The target is PqqD from an unclassified Alteromonas, a peptide chaperone in the biosynthesis of pyrroloquinoline quinone. The site is made mainly of strands and loops, with a little helix, and mixes charged side chains with exposed hydrophobic ones. The binder is an antibody Fv, numbered sequentially along each chain. Every structure and binding effect described here is a model's prediction, not an experimental finding.

Target: MSCREVLMTMSNSQDSVSDNVTGSGLTQELTQELSQKLAKAPKLNRLFRLQFEKAQDCHVLLFPEGMIKLNPSAAEILTRVDGVKTQQEICDELRVAFPDAPEDLDEDVKAFLLHAEEKKWVVYVE

Starting binder: VH: EVQLQESGPSLVKPSQTLSLTCSVTGDSVTGDFWSWIRKFPGNKLEYMGYIEDDGDTAYHPSLKSRISITRDTSKNQYYLQLNSVTTEDTATYYCASLFDFVWGAGTTVTVSS VL: DIVLTQSPATLSVTPGDSVSLSCRASQSSDNNRHWYQQKSHESPRLLIKYDSIRMSGIPSRFSGSGSGTDFTLSINSVETEDFGMYFCQQAGKGSTTFGGGTKLEIK

Modelled complex:
Amino acid sequence: MSCREVLMTMSNSQDSVSDNVTGSGLTQELTQELSQKLAKAPKLNRLFRLQFEKAQDCHVLLFPEGMIKLNPSAAEILTRVDGVKTQQEICDELRVAFPDAPEDLDEDVKAFLLHAEEKKWVVYVE
Amino acid sequence: EVQLQESGPSLVKPSQTLSLTCSVTGDSVTGDFWSWIRKFPGNKLEYMGYIEDDGDTAYHPSLKSRISITRDTSKNQYYLQLNSVTTEDTATYYCASLFDFVWGAGTTVTVSS
Amino acid sequence: DIVLTQSPATLSVTPGDSVSLSCRASQSSDNNRHWYQQKSHESPRLLIKYDSIRMSGIPSRFSGSGSGTDFTLSINSVETEDFGMYFCQQAGKGSTTFGGGTKLEIK
Repeated sequence: MSCREVLMTMSNSQDSVSDNVTGSGLTQELTQELSQKLAKAPKLNRLFRLQFEKAQDCHVLLFPEGMIKLNPSAAEILTRVDGVKTQQEICDELRVAFPDAPEDLDEDVKAFLLHAEEKKWVVYVE
Repeated sequence: EVQLQESGPSLVKPSQTLSLTCSVTGDSVTGDFWSWIRKFPGNKLEYMGYIEDDGDTAYHPSLKSRISITRDTSKNQYYLQLNSVTTEDTATYYCASLFDFVWGAGTTVTVSS
Repeated sequence: DIVLTQSPATLSVTPGDSVSLSCRASQSSDNNRHWYQQKSHESPRLLIKYDSIRMSGIPSRFSGSGSGTDFTLSINSVETEDFGMYFCQQAGKGSTTFGGGTKLEIK
């Protein structure tokens, strides 16, 4: 499967992220957690190495016991993760790079980075 | 371009410590994870372990009691120590980058009285 | 440890023949499996990483595949430069291990 086939889902889909952020009480607590991370800068976990794999024509995450293929949306987000740019600054760069991106781009990026932290791909720096 | 070169003694007596150096050029020793692998007479390869970019290590369980992998970031080198060697430790020793799969030329070490 | 069994131990062929080298793991592993070539007096050279990704500079006659406990290196139309030792490696479970090798030699 080519990484290029997934590029359009970043522009048009909420399905790659959880739709559970719509309630009242749980949404409020999740919103506070997301707001705190807007002030922090994500950084790739040192156990992972982000690399473009020419033979696969896509980015991969390498770690000692494996390789994870990245879809194009994940690659666009993770290549901008540097431990200096905040989550919001990453969103701002993506809007410049993808001017046709839907209004919910910021929510998709934030949800992706939350899942990336859960999978130990990224950590946050204050 | 990343290059690796092993150095150290070619002859070590039983019960002594085998000490080898890997000199890294073309990349920082903090830029990858760095492995030691050995090839025995008879063409058997054994992965000995690696050192991570922050200095943490992972070792083959059969060697854990006698192996140490360390580094010196100022010299851009990493090292193998293997304690209490026997003739069964006679092998060609290779250093290698874990993520880039670059291997050194290898150094043959004979353990003999 | 996962034991890798390579077969055959020796493969005698004429240049132009096509061959398959087999590696079988003692238990299922991830796609973190690799193939190396080693010629006399040289260090091992990585041919294929992660079952099927051919390294830059490796001729297209080399290919790899894997499923479950089995993975294979194929060489279409062996050339004289291909003779030597071939090793498989796995790193997906437990400690990294290597197969015992297959010697590819001229018939």

Binder residues are labeled heavy or light, and the others belong to the target. At the start, acidic heavy-chain residues pair with R46 and R49, and light K49 pairs with E53. Hydrophobic side chains from both chains cover L47, L62, F63, P64 and M67.

The first step is heavy E52D, in CDR-H2, where the glutamate forms a salt bridge with R46. Predicted binding is about the same, and the starting design remains the running best. The aspartate only grazes L47, and neighboring heavy D53 also loses its bridge to R46. Other nearby acids may compensate.

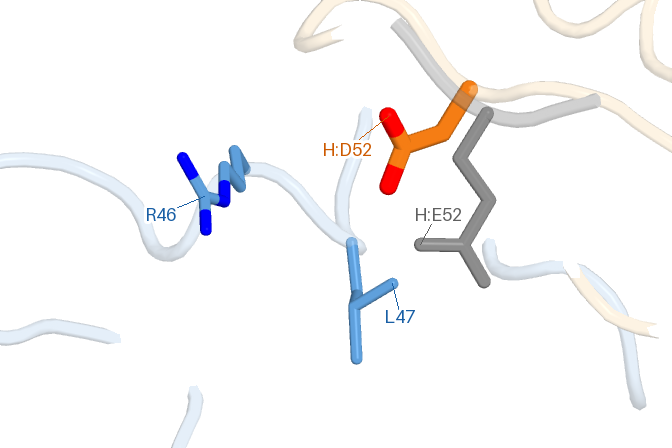
Heavy E52D near target R46 and L47, with the old side chain gray, the new one orange and target residues blue. In every panel, a dashed line is a polar contact in that particular model; some don't hold up in repeat predictions, and the text doesn't count them.

Light A91W replaces a CDR-L3 alanine that brushes P64 and E65. The result is a large predicted loss. The model cannot place the binder reliably, perhaps because tryptophan is too bulky for the space beside this target loop.

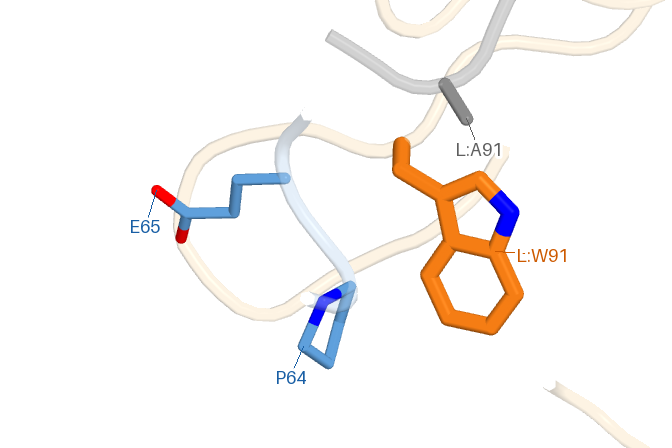
Light A91W beside target P64 and E65.

Light Y50M/A91I changes that alanine together with a CDR-L2 tyrosine resting on L62 and M67. Computed binding hardly moves, and neither substitution is kept. The methionine meets V60, M67 and K69, the isoleucine meets E65, and light N32 and light H34 gain contact with M67. These additions may be offset by the salt bridges that heavy D32 and heavy D100 lose with R49, and heavy D56 with R46.

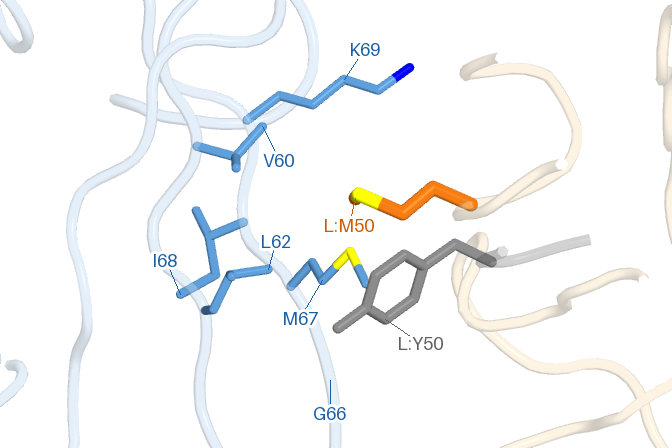
Light Y50M with target V60, L62, M67 and K69.

Heavy D54E lengthens a CDR-H2 acid that lies against R46 and pairs with its charge. The prediction is essentially unchanged, so the aspartate stays. Glutamate makes the same contacts, suggesting that the flexible arginine accommodates either length.

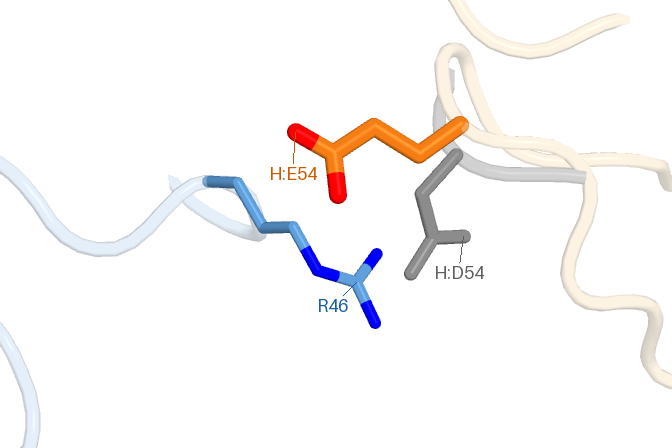
Heavy D54E next to target R46.

Light Y50Q puts an amide in place of the ring covering L62 and M67. This is computed to be strongly unfavorable. No dependable pose emerges, and a polar glutamine is probably a poor cover for these hydrophobic residues.

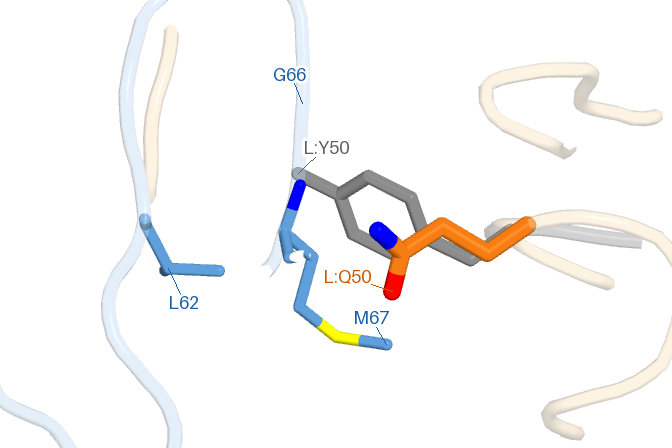
Light Y50Q laid onto the earlier design's pose, near target L62, G66 and M67.

Heavy D53E extends another CDR-H2 aspartate that forms a salt bridge with R46. The variant is predicted to bind better and becomes the running best. The glutamate itself only skims R46, but hydrogen bonds appear between the heavy G31 backbone and R49, and between light N32 and the P64 backbone. The benefit may therefore be indirect, through a small shift in how the binder sits.

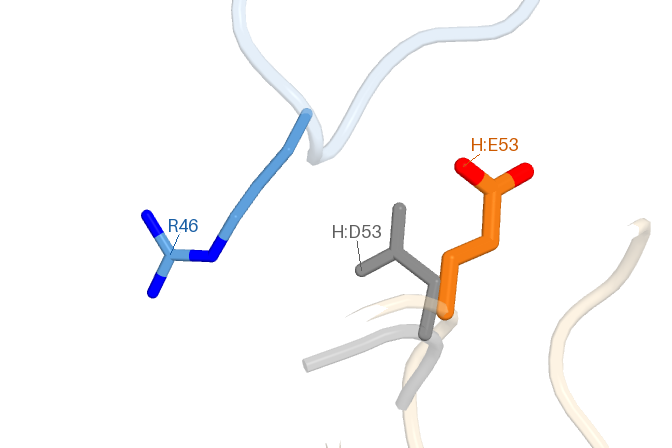
Heavy D53E near target R46.

Heavy F99H alters the CDR-H3 phenylalanine nestled against R49, L62, F63 and P64. It is predicted to impair binding severely, and the complex no longer has a trustworthy pose. The smaller, more polar histidine ring likely fills this largely hydrophobic patch poorly.

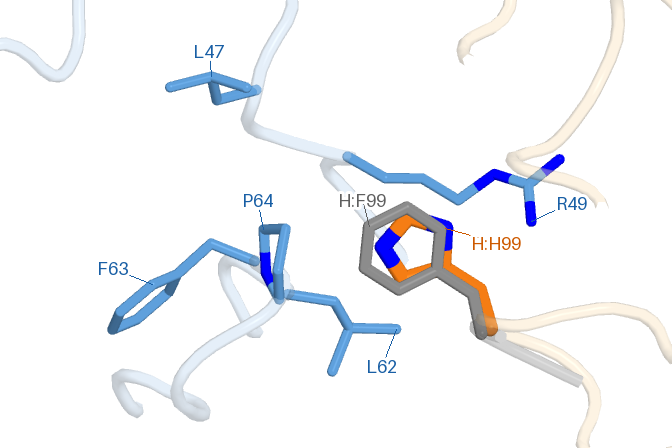
Heavy F99H among target L47, R49, L62, F63 and P64.

The next step combines heavy G31E with light N31Q. The glycine, in CDR-H1, hydrogen-bonds to R49 through its backbone, while the asparagine, in CDR-L1, has only a glancing contact with M67. The pair is expected to give a weaker binder. Its placement is uncertain, and although losing glycine could strain the loop, neither substitution can be singled out.

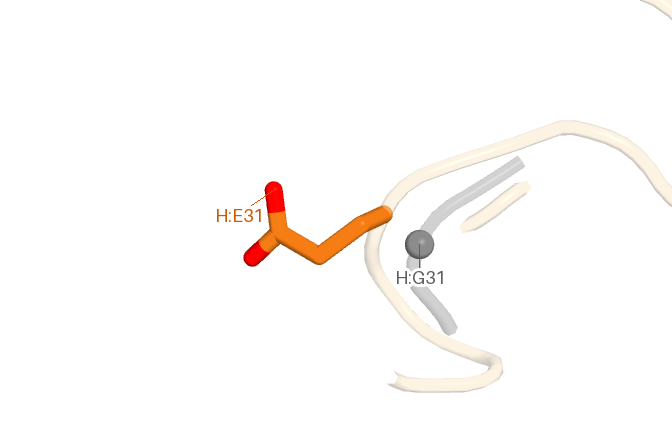
Heavy G31E, with no target residue close enough to be drawn.

Heavy F33Y adds a hydroxyl to the CDR-H1 ring that sits against L47 and P64. The predicted loss is large. With no convincing pose to inspect, a plausible reading is that this spot has no room for a longer, polar-tipped side chain.

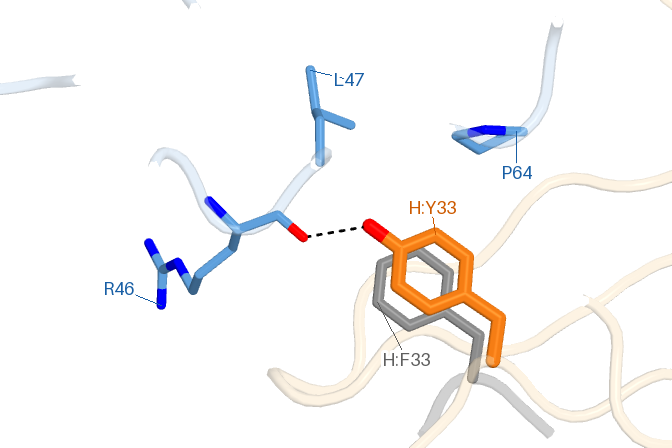
Heavy F33Y beside target R46, L47 and P64.

Light N32Y replaces a CDR-L1 asparagine that hydrogen-bonds to the backbone of P64 and E65 and lies along E65 and G66. This variant is predicted to bind far worse and cannot be positioned with confidence. A small amide suits exposed backbone, whereas tyrosine probably crowds the loop and forfeits those bonds.

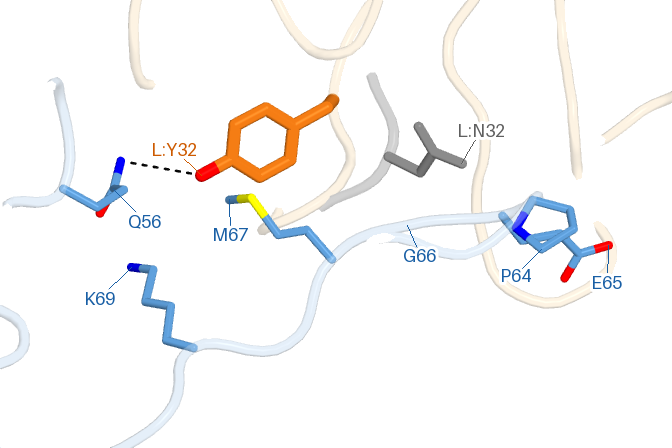
Light N32Y by target P64, E65, G66 and M67.

Heavy L98K introduces a charge at a CDR-H3 leucine in contact with P64. The model predicts a large loss and finds no reliable arrangement. Proline offers a nonpolar surface, so lysine's charge would likely be partly buried without a partner.

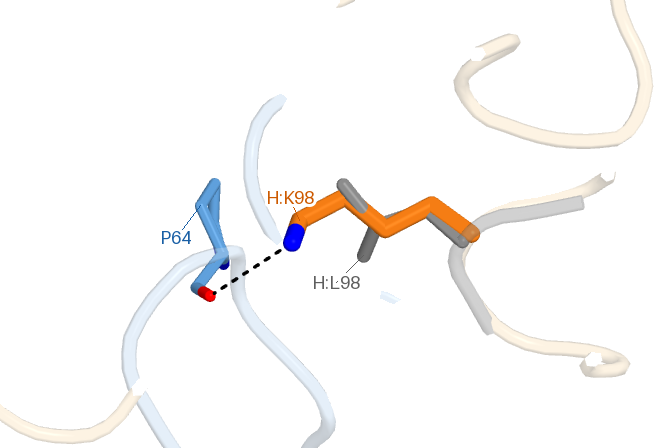
Heavy L98K next to target P64.

Heavy D54L swaps the acid that touches and pairs with R46 for a hydrophobic residue of similar size. The substitution is computed to be unfavorable, and the pose becomes uncertain. Leucine can neither pair with nor hydrogen-bond to the arginine's charged tip, which may explain the cost.

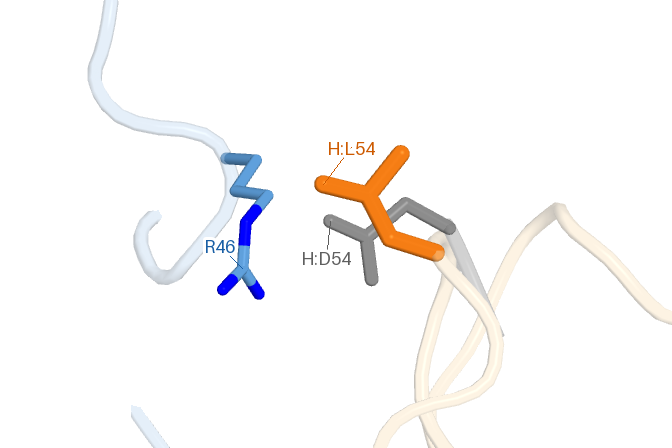
Heavy D54L near target R46.

Light Y50F removes the hydroxyl from the tyrosine over L62 and M67. A predicted loss follows. The ring still covers both residues and also reaches G66, so the contacts do not explain the decline.

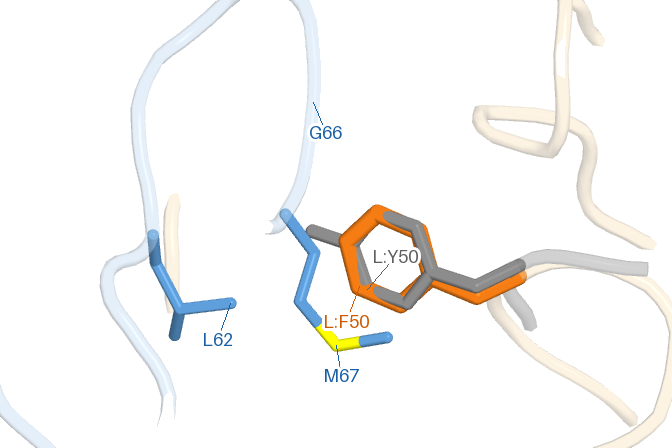
Light Y50F against target L62, G66 and M67.

Heavy D54N/F99Y neutralizes the acid paired with R46 and adds a hydroxyl to the ring touching R49, L62, F63 and P64. Predicted binding stays level, and the running best is unchanged. The asparagine still touches R46, without a salt bridge, and heavy G31 loses its bond to R49. The tyrosine keeps the ring's contacts and hydrogen-bonds to the L47 backbone, so gains and losses may cancel.

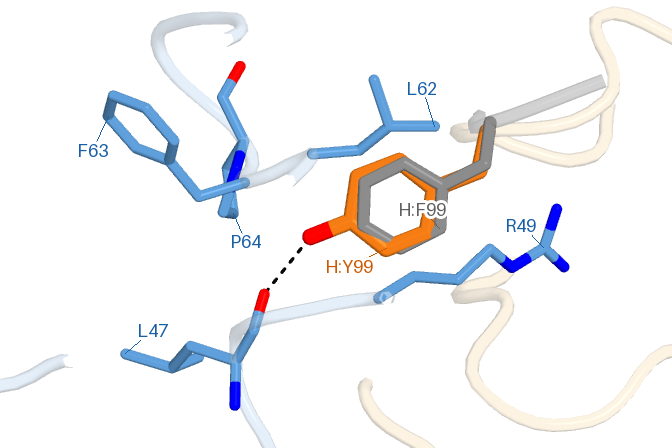
Heavy F99Y among target L47, R49, L62, F63 and P64.

Light Y50L offers L62 and M67 a branched aliphatic side chain in place of tyrosine. It is expected to be a much weaker binder, and no credible pose is found. Hydrophobicity alone seems insufficient here. Shape and reach may matter, since phenylalanine costs less and the long, flexible methionine is tolerated alongside light A91I.

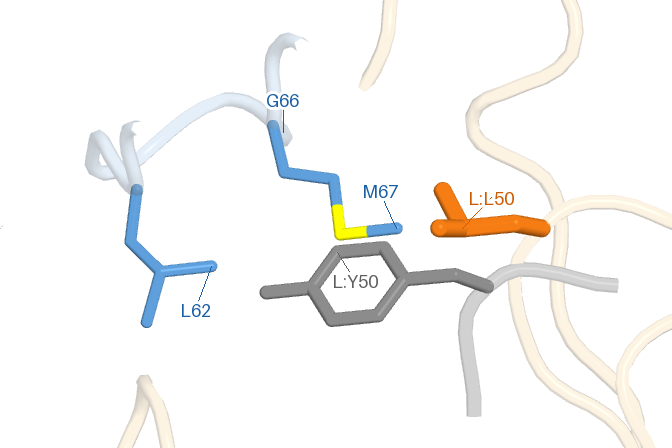
Light Y50L near target L62, G66 and M67.

Heavy F33L puts a smaller hydrophobic residue in place of the ring against L47 and P64. It is predicted to improve binding and joins heavy D53E in the running best. Leucine keeps both contacts, and heavy E52 now reaches L47, although heavy F99 slips off P64. Together with the tyrosine result, this suggests a tight space that prefers a compact nonpolar group.

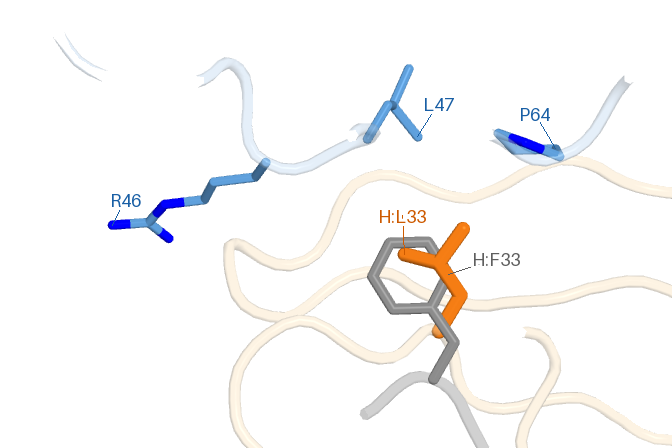
Heavy F33L beside target R46, L47 and P64.

Heavy D54E/D56E lengthens two CDR-H2 acids. In the running best, heavy D54 touches R46 but no longer forms a salt bridge, and heavy D56 has no consistent target contact. The pair brings a predicted gain and is carried forward. Heavy E54 and heavy E52 both regain salt bridges with R46, while heavy E56 only brushes it. Longer side chains may help the loop close around the arginine. Heavy D54E alone was neutral in the starting design, but that background differs, so neither substitution can take the credit.

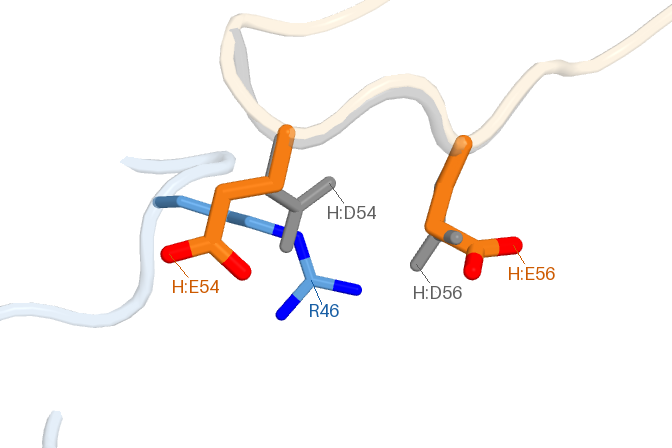
Heavy D54E/D56E near target R46.

The best design overall carries heavy F33L/D53E/D54E/D56E and the original light chain. It is predicted to bind far better than the start, with moderate confidence in the modelled interface.

Final binder: VH: EVQLQESGPSLVKPSQTLSLTCSVTGDSVTGDLWSWIRKFPGNKLEYMGYIEEEGETAYHPSLKSRISITRDTSKNQYYLQLNSVTTEDTATYYCASLFDFVWGAGTTVTVSS VL: DIVLTQSPATLSVTPGDSVSLSCRASQSSDNNRHWYQQKSHESPRLLIKYDSIRMSGIPSRFSGSGSGTDFTLSINSVETEDFGMYFCQQAGKGSTTFGGGTKLEIK

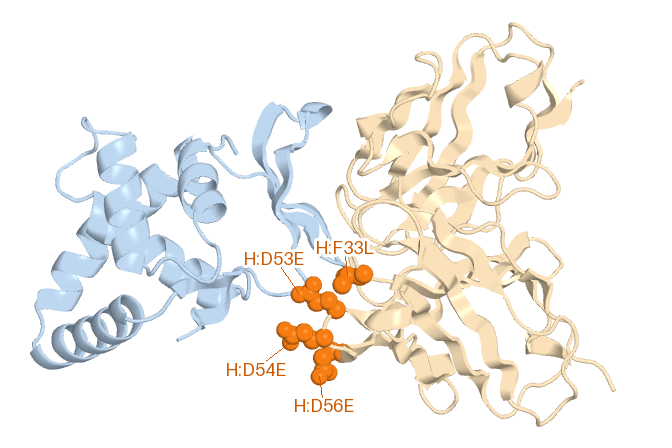
The whole final complex, with the target pale blue, the binder pale orange and side chains that differ from the start as orange spheres.

For this target, the predictions favor a hydrophobic center flanked by complementary charges. R46 is best served by a glutamate-rich CDR-H2, with heavy E52 and heavy E54 making the salt bridges. R49 pairs with heavy D32 and heavy D100, and target E53 with light K49. In the center, the model favors compact heavy L33 against L47 and P64, heavy Y50 and heavy L98 against P64, and a phenyl ring at heavy 99 over L62 and F63. Light Y50 covers L62 and M67, light I53 meets Q56 and M67, and the small amide of light N32 bonds to the E65 backbone.

The predictions argue against bulky aromatics at light 32 and light 91, tyrosine at heavy 33, lysine at heavy 98, histidine at heavy 99 and leucine at heavy 54. At light 50 they favor keeping tyrosine, since even phenylalanine is computed to weaken binding.